Mutating a minibinder against a FimD/PapC C-terminal domain-containing protein

The target is a FimD/PapC C-terminal domain-containing protein from Symbiopectobacterium.

Target sequence: MYGNEGSQTHWGEMSGSVIYLDGSLFPSNRINDAFIVVDTQGYADVPVRYENQLVGYTNQQGRLLIPWVTSHYPAKVEIDPLALPPDVDISGVETRLAVKEGSGTLASFAIKKVRSANIALRNSSGEALRVGTWITDETSGNTTISGYDGLVYFAHLGIHNRLSFTQEDGRRCHVQFSLPEQQFMPARIGPLTCQSDNQG

Starting minibinder: SLRLRFLRHRKFLEEKYDLDDEDDEDVIQEAKLEAIQFALNYVLSEEDLEELVEIFDELKDYLDENLVEIFEAAIEFLKEKFENQ

Predicted structure:
């Protein structure tokens, strides 16, 4: 056993091995060479592959121990992003790292929750927008198209939002809405009726 | 990368709509349009647009004629947008 130190080592020797890394404890039968702890930012049940082989799924804290890695050999660790919800941003799904003999490291994958919503929009006549109408988020400059029933989807929204679009007659329309800070799932907003249009 | 986001959302939509015994043509077309709307939120470069065109070419034989026309118009709008930058 590498790393036998102090009173914590006594626990490992009596009950098998216990690994403490980044505030988490991981029971292990033994550590042969080196180990990696995968961190998926609290997202559970994310499949993890080590050198292209599935080795497990992250636990309820978004962590998985890989206890049998070859030290000093750069190895590929990857996660399966298809298991993640659609409302997260993922900056990378694989990393390569080498671990010193008798030690371990944290392979952390950046996963960020995105504030998003489906918004139902109406034109100045109260009708759902034509499918394929371009809508702009005034804060970000992001643009997208409307779908059936005037529904539009935006990602990366703020708490206070303003959308704009051009109606078929060329008149501009604006709508505003707010999102809750805490329960940010793809929210359902509206219907919102066009503001600042001519109401003949 | 755009293809991966598309697949992630498509998987979510297939679970959300439970496309088994309760499926009808309108629900299926709405789900496909929703997947396309989602993908459009992540077209940030000409490379992303190329991936979107590939996704569309794979899907268009399975889309209603009105959706094909709308999606073609959206792609042309994006092409003009990137050419004018």
């Amino acid at each position: 056993m590498y790393g036998n130190e102090g009173s914590q080592t006594h626990w490992g020797e009596m009950s098998g091995s216990v690994i403490y890394l980044d505030g988490s404890l991981f029971p292990s039968n033994r550590i042969n060479d080196a180990f990696i702890v995968v961190d998926t930012q609290g997202y559970a049940d994310v499949p993890v592959r080590y050198e292209n082989q599935l080795v497990g799924y992250t636990n309820q804290q978004g962590r998985l121990l890989i206890p049998w890695v070859t030290s000093h050999y750069p190895a590929k660790v990857e996660i399966d992003p298809l298991a993640l919800p659609p409302d997260v941003d993922i900056s990378g799904v694989e990393t390569r790292l080498a671990v010193k003999e008798g030690s371990g490291t944290l392979a952390s994958f950046a996963i960020k929750k995105v504030r998003s919503a489906n918004i139902a929009l109406r034109n100045s006549s109260g009708e759902a927008l034509r499918v394929g109408t371009w809508i702009t988020d005034e804060t970000s400059g992001n643009t997208t198209i409307s779908g059936y029933d005037g529904l539009v989807y935006f990602a990366h929204l703020g708490i206070h939002n303003r959308l704009s679009f051009t109606q078929e007659d060329g008149r501009r329309c604006h709508v505003q809405f707010s999102l809750p800070e805490q329960q940010f799932m793809p929210a359902r907003i509206g219907p919102l009726t066009c503001q600042s249009d001519n109401q003949g | 990368s755009l293809r991966l986001r598309f697949l992630r959302h498509r998987k979510f939509l297939e679970e959300k709509y439970d496309l088994d015994d309760e499926d009808d043509e309108d629900v299926i077309q709405e789900a496909k349009l929703e997947a396309i709307q989602f993908a459009l939120n992540y077209v940030l470069s000409e490379e992303d647009l190329e991936e979107l065109v590939e996704i569309f070419d794979e899907l268009k034989d399975y889309l209603d004629e009105n959706l094909v026309e709308i999606f073609e118009a959206a792609i042309e709008f994006l092409k003009e947008k990137f050419e004018n930058q």

Every structure and outcome here is a computed prediction, and none has been measured.

In the computational model, does p.Tyr42Trp + p.Ala74Asn tighten or loosen the complex with the target?

Prediction: It loosens the complex. The binder's Trp42 keeps tyrosine's contacts with target Ala155 and His156 and also reaches Asp89 and Val114. Binder Asn74 still lies against target Trp134 and adds Ile145. A polar amide may be a poor match for those hydrophobic neighbours, but either mutation could be responsible. The starting design remains the reference, the best design so far.

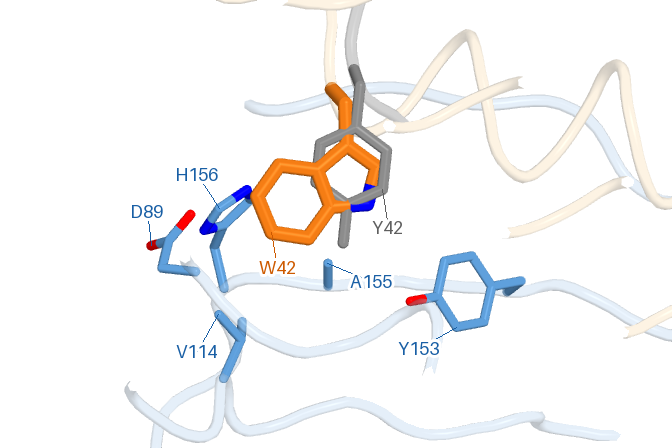
Close-up of p.Tyr42Trp, with the old side chain gray, the new one orange, and target Asp89, Val114, Tyr153, Ala155 and His156 blue. The close-ups each come from a single predicted structure, whose polar contacts are dashed; the text counts only contacts that most of the models share.

Could p.Lys11Tyr + p.Glu34Leu boost the binder's predicted affinity?

Prediction: No, it likely reduces binding. Binder Lys11, on helix 1, hydrogen-bonds to the backbone of target Leu82, whereas tyrosine only rests against that residue. Binder position 34 has no stable contact before or after. Packing also disappears between binder Leu4 and target Leu82, and between binder Phe38 and target Pro86. These losses together may explain the decline.

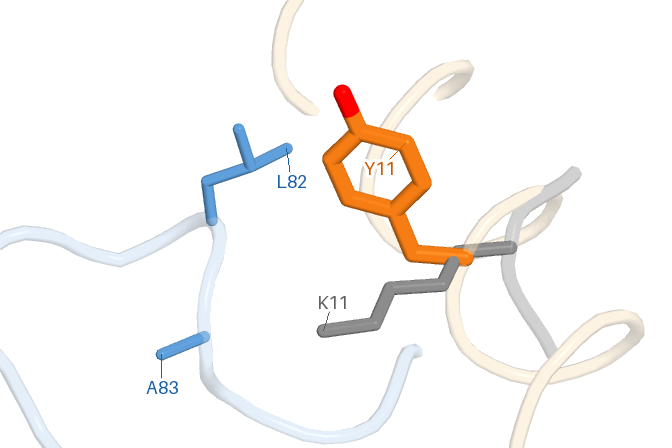
The p.Lys11Tyr mutation beside target Leu82 and Ala83.

Is modelled binding lower or higher after p.Arg5Ile?

Prediction: Lower. Arg5, on the binder's first helix, forms a salt bridge with target Asp89. Isoleucine is short and uncharged and finds no lasting partner, so the missing charge pair is the likely cost.

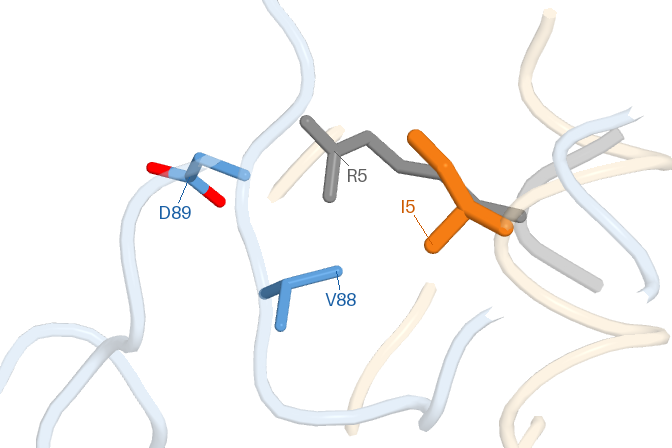
The p.Arg5Ile mutation with target Val88 and Asp89.

Does p.Phe38His + p.Ile70Val affect how the binder is expected to bind?

Prediction: It seems to: computed binding improves. On binder helix 2, His38 keeps phenylalanine's packing against target Tyr153, gives up Pro86 and gains a hydrogen bond to Asn118. On helix 4, the smaller Val70 touches target Gly132 but no longer Val131. Elsewhere, binder Arg5 and His9 gain hydrogen bonds to the backbone of target Pro86, and His9 meets target Tyr153, while binder Leu33 leaves target Gly147. A ring that can both pack and hydrogen-bond plausibly suits position 38, though the two mutations cannot be separated. Both carry forward into the new reference.

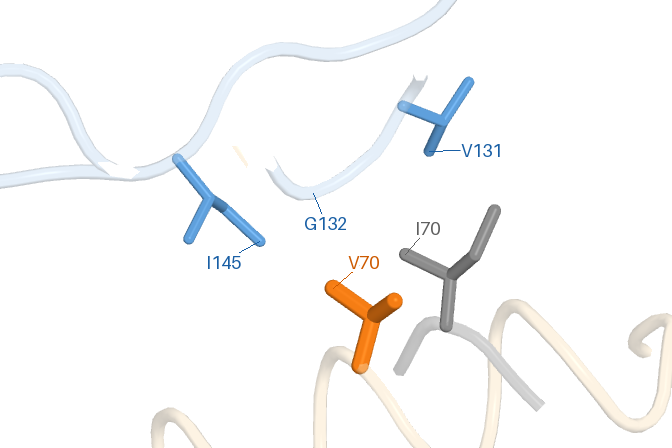
The p.Ile70Val mutation near target Val131, Gly132 and Ile145.

Does p.His9Asp + p.Glu30Asp weaken or strengthen the binder's modelled grip?

Prediction: It weakens it greatly. Binder His9 bonds to the backbone of target Pro86 and sits against both Pro86 and Tyr153, while aspartate merely grazes Pro86. Binder position 30 stays against target Tyr148. Binder Arg8 also loses target Leu84, and binder Tyr42 loses its hydrogen bond to target Tyr153 and its packing with Ala155. The contacts suggest position 9 is the larger problem, without isolating it.

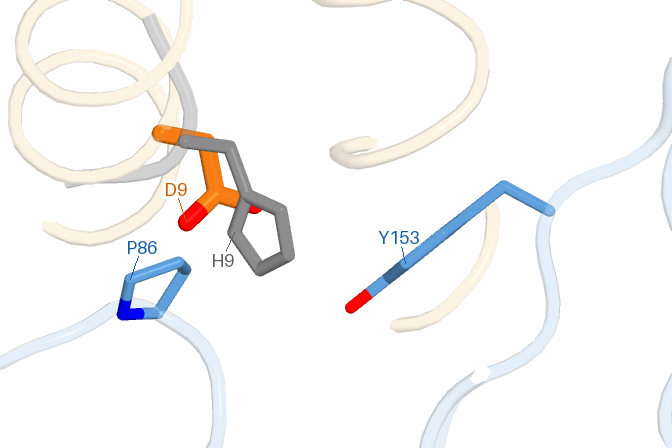
The p.His9Asp mutation with target Pro86 and Tyr153.

What is the expected binding outcome of p.Leu4Phe relative to the reference?

Prediction: Likely impaired, and by a wide margin. Binder Leu4 fits against target Pro81, but the phenylalanine cannot be placed with confidence. A bulky, rigid ring may not fit here, although there are no reliable contacts to confirm that explanation.

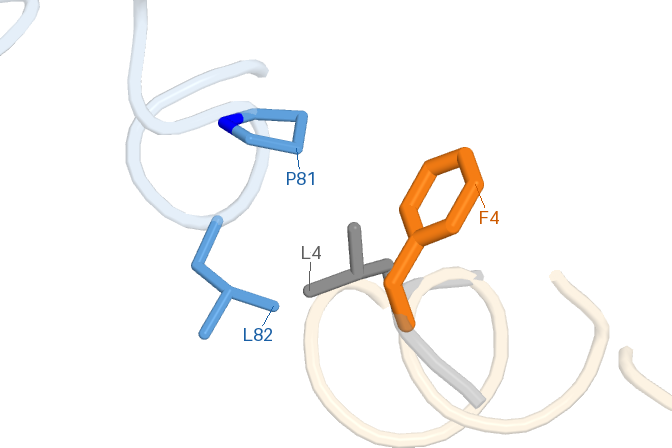
The p.Leu4Phe mutation beside target Pro81 and Leu82.

Does p.Arg5Ala tighten or loosen the computed complex?

Prediction: It loosens it. In this reference, binder Arg5 hydrogen-bonds to the backbone of target Pro86 and Val88 as well as pairing with Asp89. Alanine does none of this. Together with the isoleucine result, that suggests the site needs arginine's reach, charge and hydrogen-bond donors.

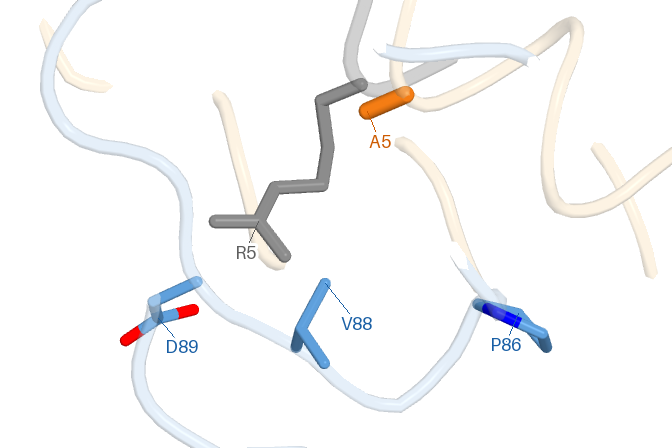
The p.Arg5Ala mutation with target Pro86, Val88 and Asp89.

Could p.His38Leu + p.Phe77His raise the predicted affinity?

Prediction: No, it likely reduces binding. Binder Leu38 still meets target Tyr153, but its hydrocarbon side chain cannot hydrogen-bond to Asn118. Binder position 77 stays against target Trp134. Binder Arg5 also loses both bonds to the target backbone, and binder Arg8 loses target Leu84. This fits a useful role for His38, though His77 may share the blame.

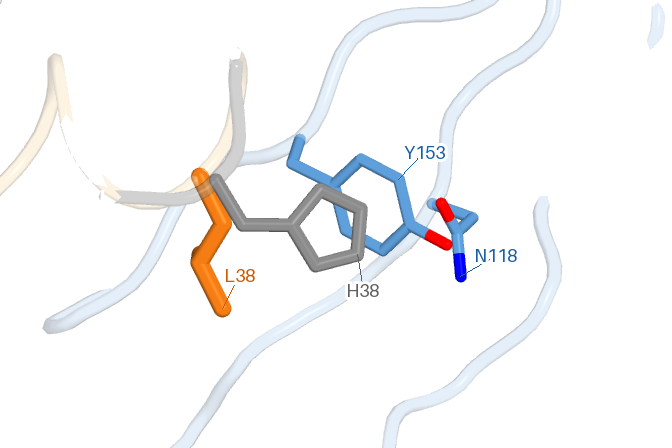
The p.His38Leu mutation near target Asn118 and Tyr153.

Is computed binding lower or higher after p.Phe77Lys?

Prediction: Higher. On binder helix 4, both side chains lie against target Trp134, so the contacts alone do not explain the gain. Lysine can lay its carbon chain along an aromatic ring while keeping its charged tip near the ring face or in water, which may help. This candidate becomes the reference.

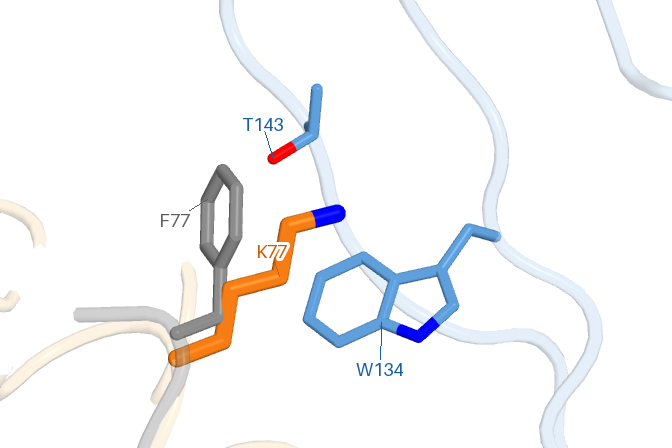
The p.Phe77Lys mutation with target Trp134 and Thr143.

Does p.Leu33Ile affect binding in the model?

Prediction: It doesn't appear to. Binder Leu33 touches target Tyr148, and isoleucine does not hold that contact. Meanwhile, binder Asp64 gains a hydrogen bond to the same tyrosine. The changes may offset each other, or both may be minor. The reference keeps leucine.

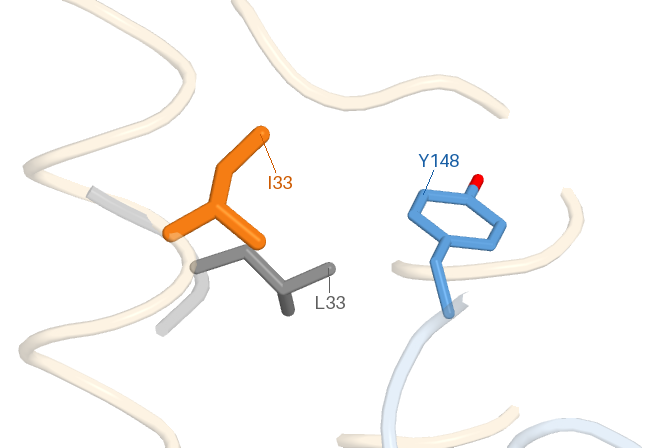
The p.Leu33Ile mutation beside target Tyr148.

Does p.His9Tyr weaken or strengthen the predicted grip on the target?

Prediction: It weakens it sharply. Binder Tyr9 still touches target Pro86 and gains a hydrogen bond to Asn118, but it loses histidine's bond to the Pro86 backbone and its packing with Tyr153. Binder Arg5 also loses its bond to target Pro86, and binder Tyr42 stops packing against target Tyr153. Since aspartate gives up the same two histidine contacts, the size and bonding geometry of that ring probably matter.

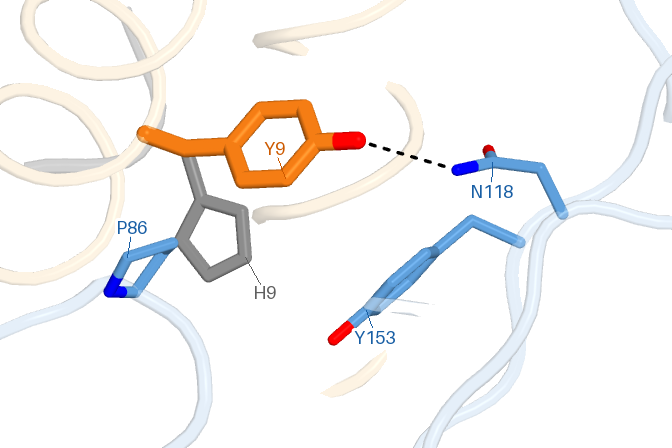
The p.His9Tyr mutation with target Pro86, Asn118 and Tyr153.

How is p.Glu30Met + p.His38Pro expected to bind relative to the reference?

Prediction: Binding is likely to be severely impaired. Binder Met30 loses glutamate's contact with target Tyr148. Binder Pro38 keeps target Tyr153 but drops the Asn118 hydrogen bond, and binder His9 loses its bond to target Pro86. Proline lacks a backbone amide hydrogen and may distort helix 2, though both mutations could contribute.

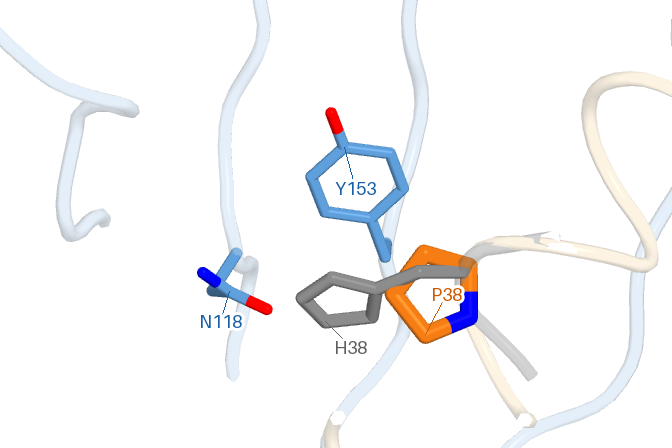
The p.His38Pro mutation near target Asn118 and Tyr153.

In the model, does p.Leu40Met + p.Leu44Lys tighten or loosen the complex?

Prediction: It tightens the complex. Binder position 40, on helix 2, rests against target Ile145 with either side chain, and loop position 44 has no lasting target contact either way. The contacts therefore leave the gain unexplained. Flexible methionine might fit more comfortably, or lysine might suit the loop better than leucine. Both mutations join the reference.

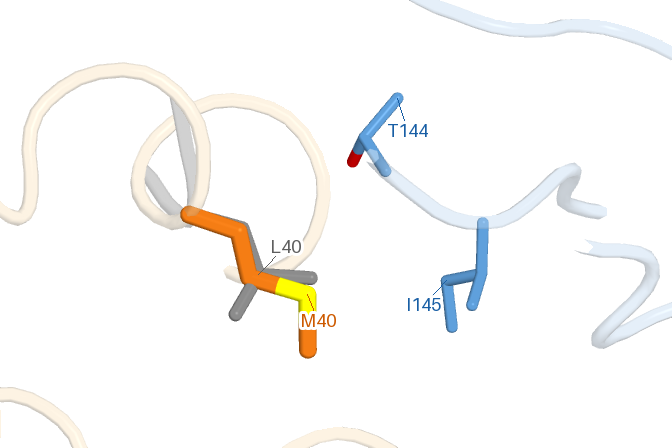
The p.Leu40Met mutation with target Thr144 and Ile145.

Could p.Leu33Ile + p.Glu58Asp boost the computed affinity?

Prediction: No, binding likely stays level. Here binder Ile33 settles against target Tyr148, which leucine only brushes, while position 58 on binder helix 3 has no stable target contact. Binder Glu34 gains contacts with target Asn118 and Tyr153, and the backbone of binder Gln37 bonds to target Thr144. However, binder Arg5 loses its bonds to the target backbone, and binder Leu7 leaves target Leu82. Gains and losses may cancel, and the reference stands.

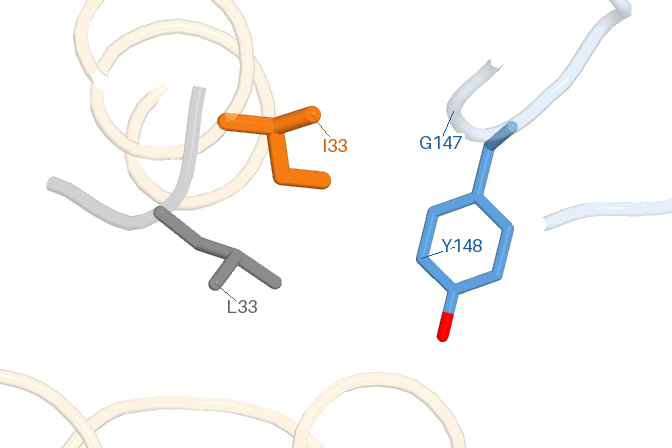
The p.Leu33Ile mutation beside target Gly147 and Tyr148.

Is predicted binding lower or higher after p.Lys32Arg?

Prediction: Neither; it is essentially the same. This mutation on binder helix 2 preserves the positive charge, and neither side chain engages the target consistently, which probably explains the lack of effect. It is not carried forward.

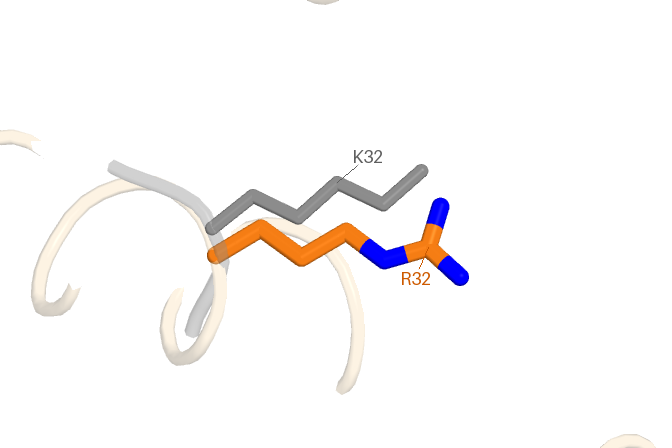
The p.Lys32Arg mutation, with no target residue near enough to draw.

The best design overall carries p.Phe38His + p.Leu40Met + p.Leu44Lys + p.Ile70Val + p.Phe77Lys. It is predicted to bind far better than the start, with a confidently modelled interface.

Final sequence: SLRLRFLRHRKFLEEKYDLDDEDDEDVIQEAKLEAIQHAMNYVKSEEDLEELVEIFDELKDYLDENLVEVFEAAIEKLKEKFENQ

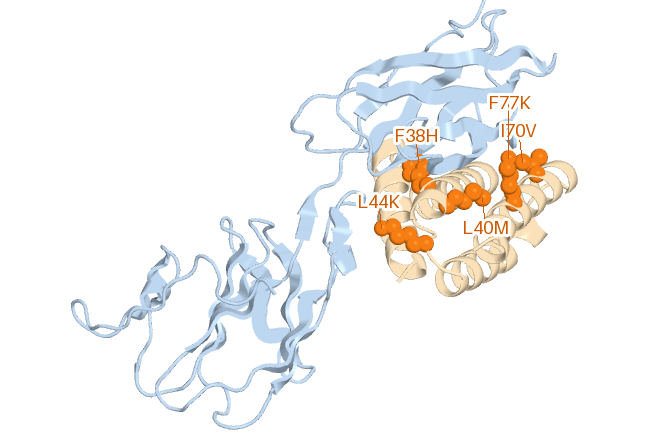
The whole final complex, with the target pale blue, the binder pale orange and the side chains that differ from the start as orange spheres.

The predictions favor a binder whose first helix follows the target from Pro81 to Asp89. That means leucine at binder position 4, arginine at 5 to reach target Asp89 and the nearby backbone, and histidine at 9 to bridge target Pro86 and Tyr153. Binder Arg8 and Lys11 supply further hydrogen bonds to the target backbone.

On helix 2, the favored designs have histidine at binder position 38, bonding to target Asn118 while packing against Tyr153. Binder Gln37 and Asn41 bond to the target backbone, though neither is varied here, and binder Tyr42 lies against target Tyr153, Ala155 and His156. On helix 4, lysine is favored over phenylalanine at binder position 77, beside target Trp134. It is the only gain traced to a single mutation, since binder His38 arrives with Val70, and Met40 with Lys44.

The predictions argue against short nonpolar residues at binder position 5, phenylalanine at 4 and tyrosine at 9. Paired mutations also caution against aspartate at 9 and leucine or proline at 38, while conservative swaps at 32, 33 and 58 make little difference. Extra contacts alone do not ensure a better prediction, and the favored candidates keep the salt bridge and the hydrogen bonds to the target backbone intact.